The target is the PIN domain nuclease of a toxin-antitoxin system from Longimicrobium.

Target sequence: MNRVLLDTHTFLWLTLEDGRLSSAARAMIDAEDTRALVSIVSLWEIGIKSGIGKLDLPDDFDSFVAAELRKRAIAILDLELAHVYRVHALPLHHRDPFDRMLVAQSLAEGIPVVGRDRELDAYGVDRRW

Starting antibody Fv, numbered sequentially along each of VH and VL: VH: EVQLQESGAELMKPGASVKISCKATGYTYLLLSIEWIKQRPGHSLEWIGEIDVFFNSAYYNEKVKGKVTFTADASSNTAYMQLSSLTSEDSAVYYCARHHGSRIYWGQGTTLTVSS VL: DIELTQSPATLSVTPGDSVSLSCRASQSIGKDLHWYQQKSHESPRLLIKYASELVSGIPSRFSGSGSGTDFTLSINSVETEDFGVYFCQQGLGYPLTFGGGTKLDIK

Folding the sequences together gives this model.
Amino acid sequence: MNRVLLDTHTFLWLTLEDGRLSSAARAMIDAEDTRALVSIVSLWEIGIKSGIGKLDLPDDFDSFVAAELRKRAIAILDLELAHVYRVHALPLHHRDPFDRMLVAQSLAEGIPVVGRDRELDAYGVDRRW
Amino acid sequence: EVQLQESGAELMKPGASVKISCKATGYTYLLLSIEWIKQRPGHSLEWIGEIDVFFNSAYYNEKVKGKVTFTADASSNTAYMQLSSLTSEDSAVYYCARHHGSRIYWGQGTTLTVSS
Amino acid sequence: DIELTQSPATLSVTPGDSVSLSCRASQSIGKDLHWYQQKSHESPRLLIKYASELVSGIPSRFSGSGSGTDFTLSINSVETEDFGVYFCQQGLGYPLTFGGGTKLDIK
């Protein structure tokens, strides 16, 4: 079973059915031999921004997340101490703590990231799009 | 239903600046991103770029380098495109567009006329 | 930039005819090719996404095919409401780009 980690953009575009998701990313996420993961950190970011009005979800946050994870068989990648250690060692290419933790999780777990953002390449992640 | 309402037509002199607005109304998930597209009379569509309010980022087509600036106000669901140092080449219809669900929604277009 | 070349520039047809419009990309874009229709004085309307996926509410006489660099929009039995300009657009790489358009005129 191949695991892929969705970046926050990819998770939102997938669950909101946004057409900016690439055809290759759609195929990879839907592949029978692939398990899509979303980071708990991405869910935290979404929760924060929904709560302060920067994102208006189609349902309350809890219901939206539960339904979409079940509908699409997406697993949650939990935050571990090893991820925290890895983020501390990252070069300072940018300051977004959510993206930095996602990168750290990808590197620590050896899981490729599905995401359009080429700036993540500077960290040496296996980014797919 | 989602609607994108652009500001009204503008008649401007060369050298001026203008700011075009795009307000999302109806049921929306938030202004994740707004794309801007230019269409000069008799020409094809030209992608200018996009602003993503959720991620606080913008991407500009190299062809408009230094000409445009995107901003947004998440509290009013409004995106803005400012064009500076206007010339006759800037005369066009400007559309904003947004993906929502499996569809893309377009503003009605803002006609900008730059005339000496 | 990924360049899209549409042909023909203009196509004149009689209602009831079937037509095919071509879009060719300067490099492979997989299936990240989308088709729009624009009628006079209107905003563009998305017809086909991801080369072949018909958008909900678009008449089934529209279809799309292709992958990689060569793409086709087909209209089976053109109706008078179909005249206008058709654009292809690639969604794979920034900057996003449109083709030059094909004008469909009704004879």

All structures and outcomes here are computed predictions, and none has been checked by experiment.

Does VH F55Y + VL K31L compromise recognition of the target?

Prediction: Yes, it falls below the parent, meaning the best design so far. These replacements add a hydroxyl in CDR-H2 and remove a positive charge from CDR-L1. Neither design has a reliable placement on the target, so contacts cannot explain the loss.

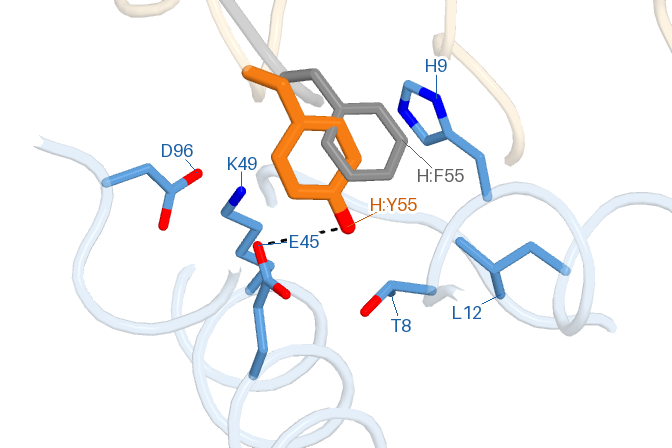
VH F55Y near target H9, E45 and D96, with the old side chain gray, the new one orange and target residues blue. Here and below, any dashes link polar atoms that lie close in one sampled model; the discussion ignores those that don't recur across predictions.

How does VH E35W + VH F54K fare against the parent?

Prediction: It fares worse. An acid in CDR-H1 becomes a bulky aromatic, and an aromatic in CDR-H2 becomes a cation. The binding mode remains uncertain, and the two effects cannot be separated.

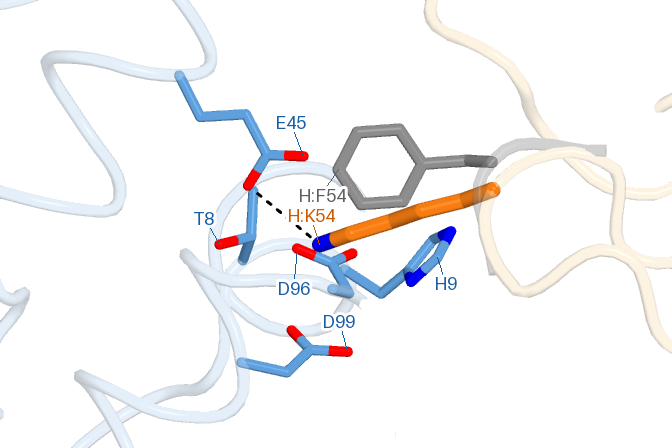
VH F54K near target H9, E45, D96 and D99, with the parent laid onto the mutant's pose.

Would you expect VL K31D to push affinity up or down?

Prediction: Down. Reversing this CDR-L1 charge leaves the antibody without a settled position, so there are no dependable contacts to interpret.

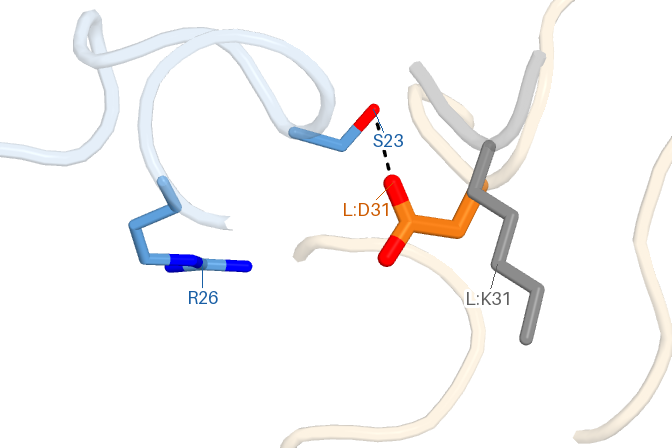
VL K31D beside target S23 and R26.

Does VH F55K compromise recognition?

Prediction: No, recognition improves greatly, and a well-defined complex appears. The new CDR-H2 lysine lies against target H9 and forms salt bridges with target E45, D96 and D99. A long, positively charged side chain suits this acidic cluster as phenylalanine cannot, and probably anchors the antibody. This mutant becomes the parent.

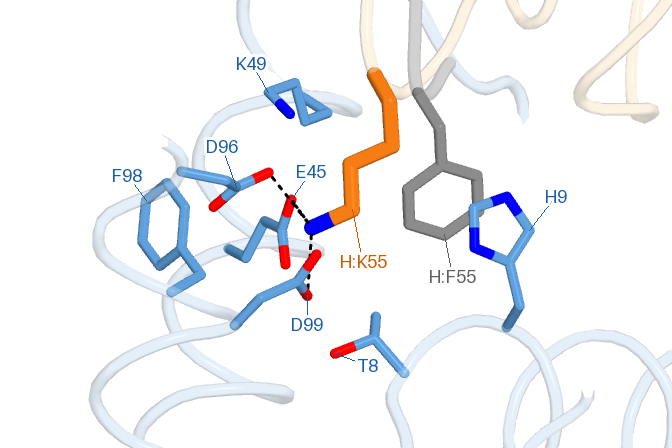
VH F55K among target H9, E45, D96 and D99.

How does VH K55Y + VH H99Q compare with the parent?

Prediction: It fares far worse, and the defined binding mode disappears. In the parent, VH K55 bridges three target acids, while VH H99 in CDR-H3 rests against target D18 and R20. Losing the charge is a plausible cause, but this pair cannot show how much each replacement costs.

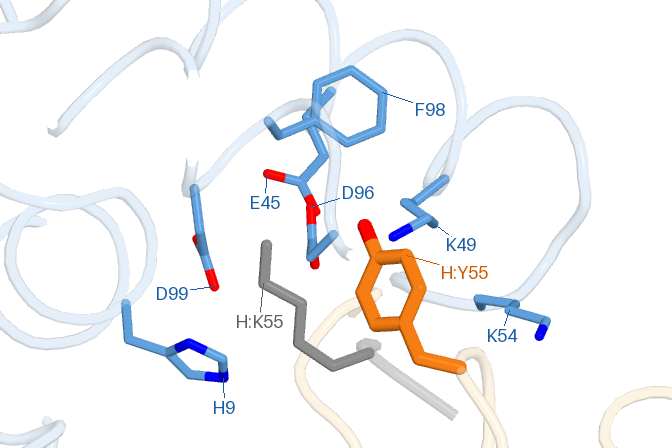
VH K55Y near target E45, D96 and D99, with the mutant laid onto the parent's pose.

Which way does VL Y50L move the predicted affinity?

Prediction: Sharply down. The CDR-L2 tyrosine hydrogen-bonds to the backbone of target G19 and L21, and nestles against those residues, S23 and R26. Leucine only grazes target L21, S23 and R26. With neither a polar group nor a flat ring, it seems poorly suited to this exposed backbone.

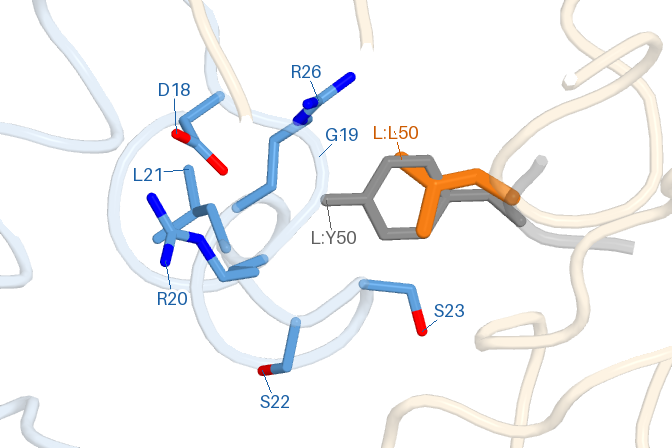
VL Y50L beside target G19, L21, S23 and R26.

Does VH F54W compromise recognition?

Prediction: Yes, recognition is compromised. VH F54 sits among target T8, L12, E45, I46, K49 and L55, with a backbone hydrogen bond to K49. Tryptophan keeps those neighbors, reaches target H9 and hydrogen-bonds to target E45. However, the bond to K49 goes, as does the salt bridge from VH K55 to E45. The larger ring appears to gain contacts at the expense of more useful ones.

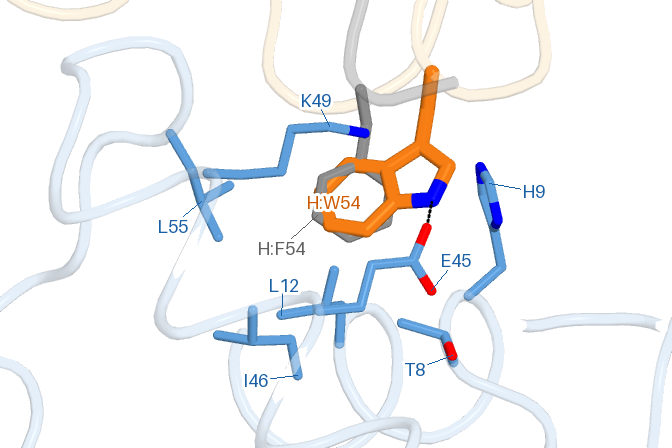
VH F54W among target T8, H9, L12, E45, I46, K49 and L55.

How does VL Y94R fare against the parent?

Prediction: It fares better. The CDR-L3 tyrosine touches target R116 and hydrogen-bonds to it. Arginine stays in contact but loses the bond and brings two positive charges together. Arginines can stack, but these contacts do not account for the gain. The replacement is carried forward.

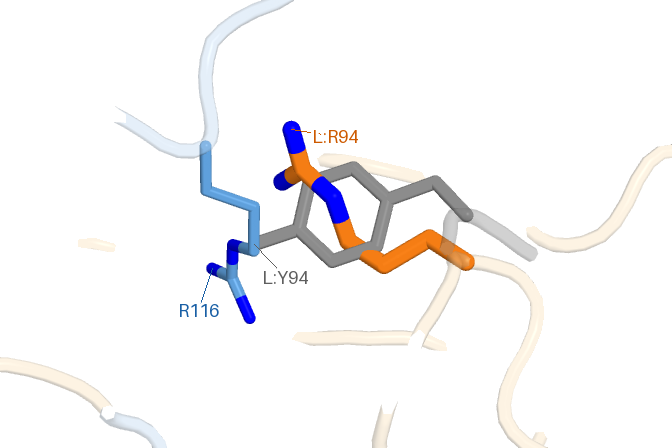
VL Y94R beside target R116.

In your view, does VL R94H raise or lower the expected affinity?

Prediction: It lowers it. Histidine relieves the like-charge pairing and hydrogen-bonds to target R116, which looks favorable locally. Elsewhere, though, VH L30 and VH L32 lose contact with target L55, so the cost may lie across the interface. VL R94 stays.

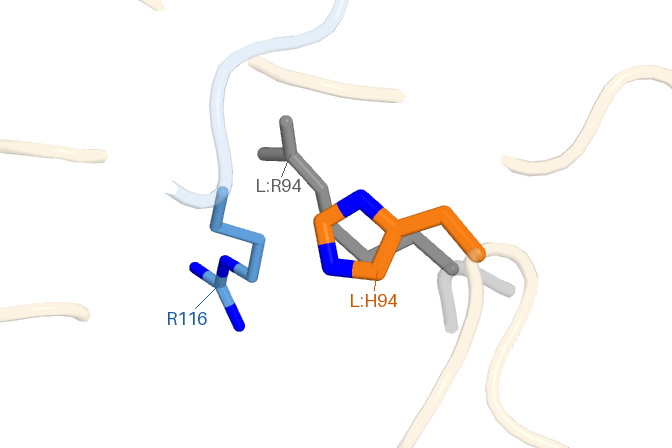
VL R94H beside target R116.

Does VH D52K compromise recognition?

Prediction: Yes, severely. The CDR-H2 aspartate hydrogen-bonds to target H9, whereas the lysine mutant has no trustworthy placement at all. A long cation is probably a poor substitute for a short hydrogen-bond acceptor here.

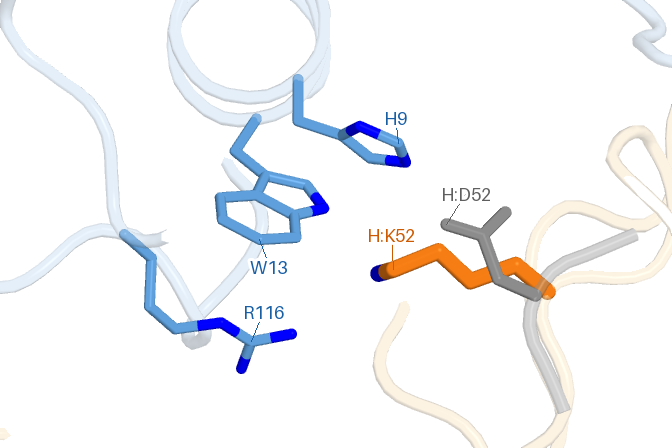
VH D52K near target H9, W13 and R116, with the mutant laid onto the parent's pose.

How does VH N56D compare with the parent?

Prediction: It fares better. The CDR-H2 asparagine hydrogen-bonds to target K54, and aspartate turns that contact into a salt bridge. Adding a complementary charge with almost no change of shape likely explains the gain. This mutant is the new parent.

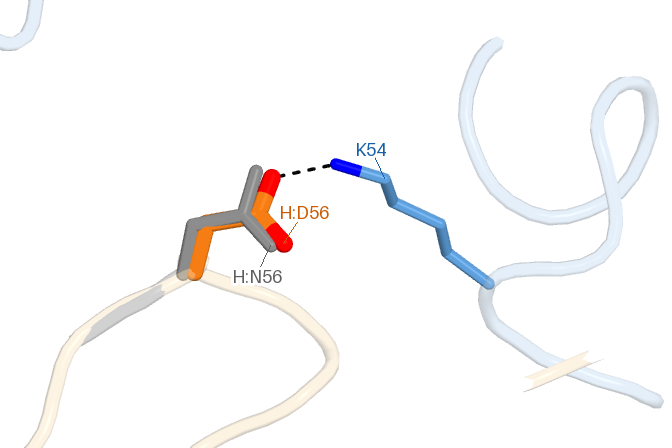
VH N56D beside target K54.

Would you expect VH L30G + VL G91T to push affinity up or down?

Prediction: Up. VH L30 in CDR-H1 leans against target K54 and L55. Glycine gives up that packing but forms a backbone-to-backbone hydrogen bond with target D56. VH V53 also gains contact with target K54, while VH K55 loses packing against target D96 but keeps the salt bridge. VL 91 in CDR-L3 has no persistent target contact before or after. Glycine may let its loop approach more closely, though neither replacement can be credited alone. Both are kept.

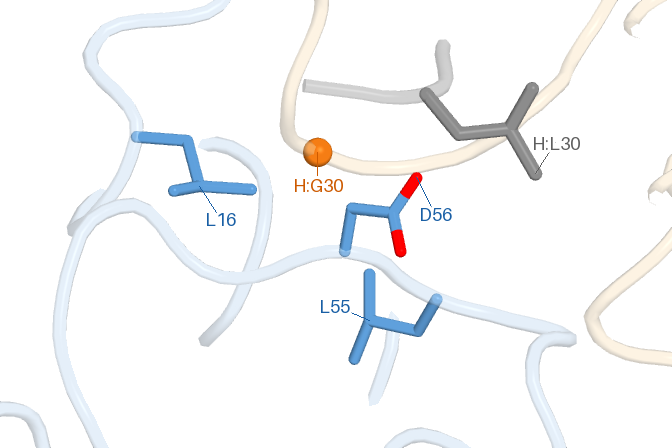
VH L30G near target L16, L55 and D56, with the parent laid onto the mutant's pose.

Does VH K55H compromise recognition?

Prediction: Yes, recognition suffers. Histidine still touches target H9 and adds a hydrogen bond to it, and VH F54 gains contact with H9 too. The salt bridges to target E45, D96 and D99 all vanish. Being shorter and mostly neutral, histidine apparently cannot satisfy these acids, even though it avoids lysine's like-charge approach to target K49.

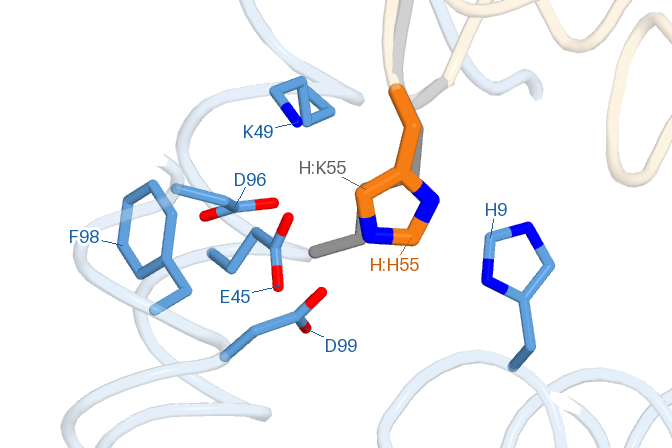
VH K55H among target H9, E45, K49, D96 and D99.

How does VH D52P fare against the parent?

Prediction: It fares far worse. The hydrogen bond to target H9 is lost, and proline makes only glancing contact there. Its ring may also distort CDR-H2. Taken with the lysine result, this suggests a need for a small polar acceptor.

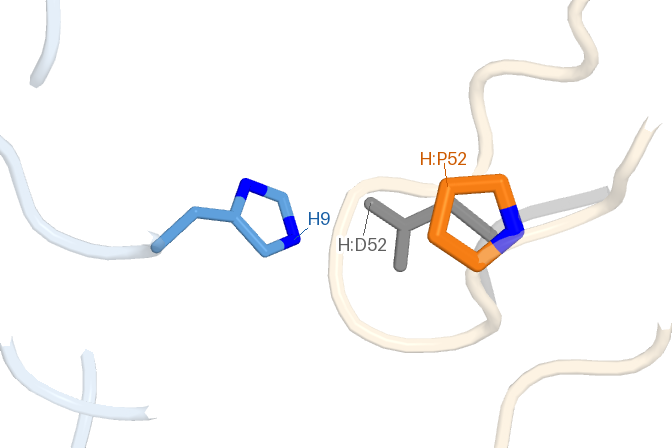
VH D52P beside target H9.

Which way does VH Y29I move the predicted affinity?

Prediction: Neither direction, it seems. The CDR-H1 tyrosine lies against target L16, D56 and P58, while isoleucine meets target L57 and P58. One set of largely nonpolar contacts appears to substitute for another. The parent keeps its tyrosine.

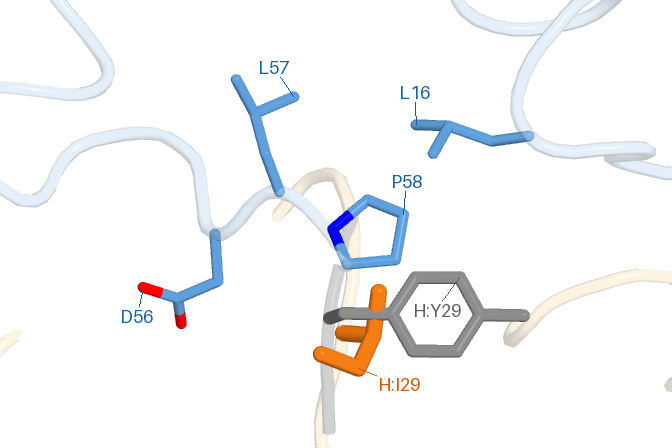
VH Y29I near target L16, D56, L57 and P58.

Does VH K55Y on its own compromise recognition?

Prediction: Yes, recognition is compromised. Tyrosine retains the contact with target H9 but none of the three salt bridges. As with histidine, a ring seems unable to replace the positive charge. The drop is milder than for VH K55Y + VH H99Q, but the parent has changed since then, so the difference cannot be assigned to VH H99Q.

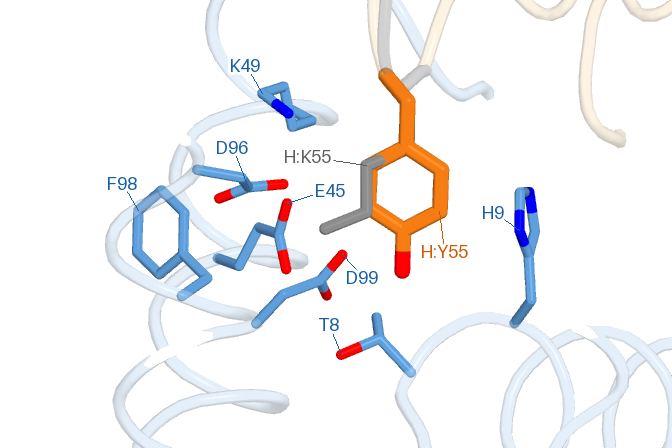
VH K55Y among target H9, E45, D96 and D99.

How does VL Y50H compare with the parent?

Prediction: It fares about equally. Histidine preserves the hydrogen bonds to the backbone of target G19 and L21, and rests against G19 instead of S23 and R26. Meanwhile, VH Y29 shifts contact from target D56 to L57. Since leucine loses these bonds and fares far worse, a hydrogen-bonding ring seems to be what matters. The parent is unchanged.

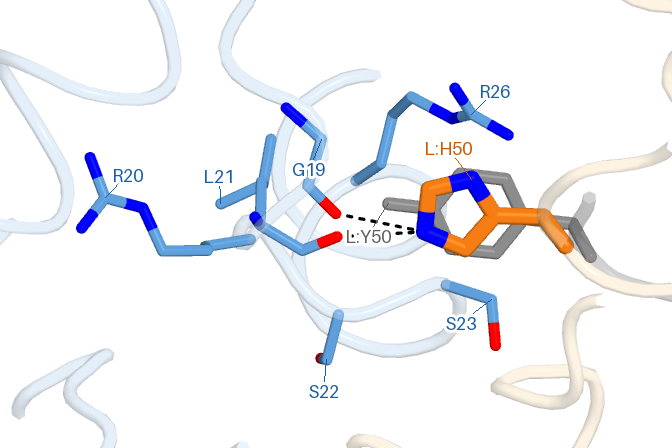
VL Y50H beside target G19, L21, S23 and R26.

The best design overall carries VH L30G + F55K + N56D and VL G91T + Y94R. It is predicted to fare far better than the starting antibody, with a confidently modelled interface.

Final sequence: VH: EVQLQESGAELMKPGASVKISCKATGYTYGLLSIEWIKQRPGHSLEWIGEIDVFKDSAYYNEKVKGKVTFTADASSNTAYMQLSSLTSEDSAVYYCARHHGSRIYWGQGTTLTVSS VL: DIELTQSPATLSVTPGDSVSLSCRASQSIGKDLHWYQQKSHESPRLLIKYASELVSGIPSRFSGSGSGTDFTLSINSVETEDFGVYFCQQTLGRPLTFGGGTKLDIK

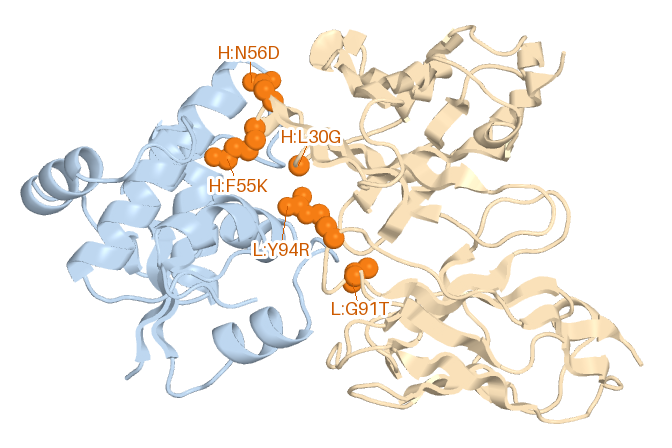
The final complex, with the target pale blue, the binder pale orange and side chains that differ from the start shown as orange spheres.

For this target, the predictions favor an interface centered on CDR-H2. They call above all for lysine at VH 55, reaching target E45, D96 and D99. Around it, they favor aspartate at VH 52 for target H9, phenylalanine at VH 54 for the pocket lined by target L12, I46 and L55, and aspartate at VH 56 for target K54.

They also favor a hydrogen-bonding ring, tyrosine or histidine, at VL 50 against the backbone of target G19 and L21. Arginine is preferred at VL 94 beside target R116, for reasons that remain unclear, and VH G30 and VL T91 are supported only as a pair. VH 29 accepts either tyrosine or isoleucine near target P58.

The choices to avoid, according to the predictions, are aromatic rings at VH 55, lysine or proline at VH 52, the extra bulk of tryptophan at VH 54, and leucine at VL 50. A new hydrogen bond is a poor bargain here when it costs a salt bridge to the acidic cluster.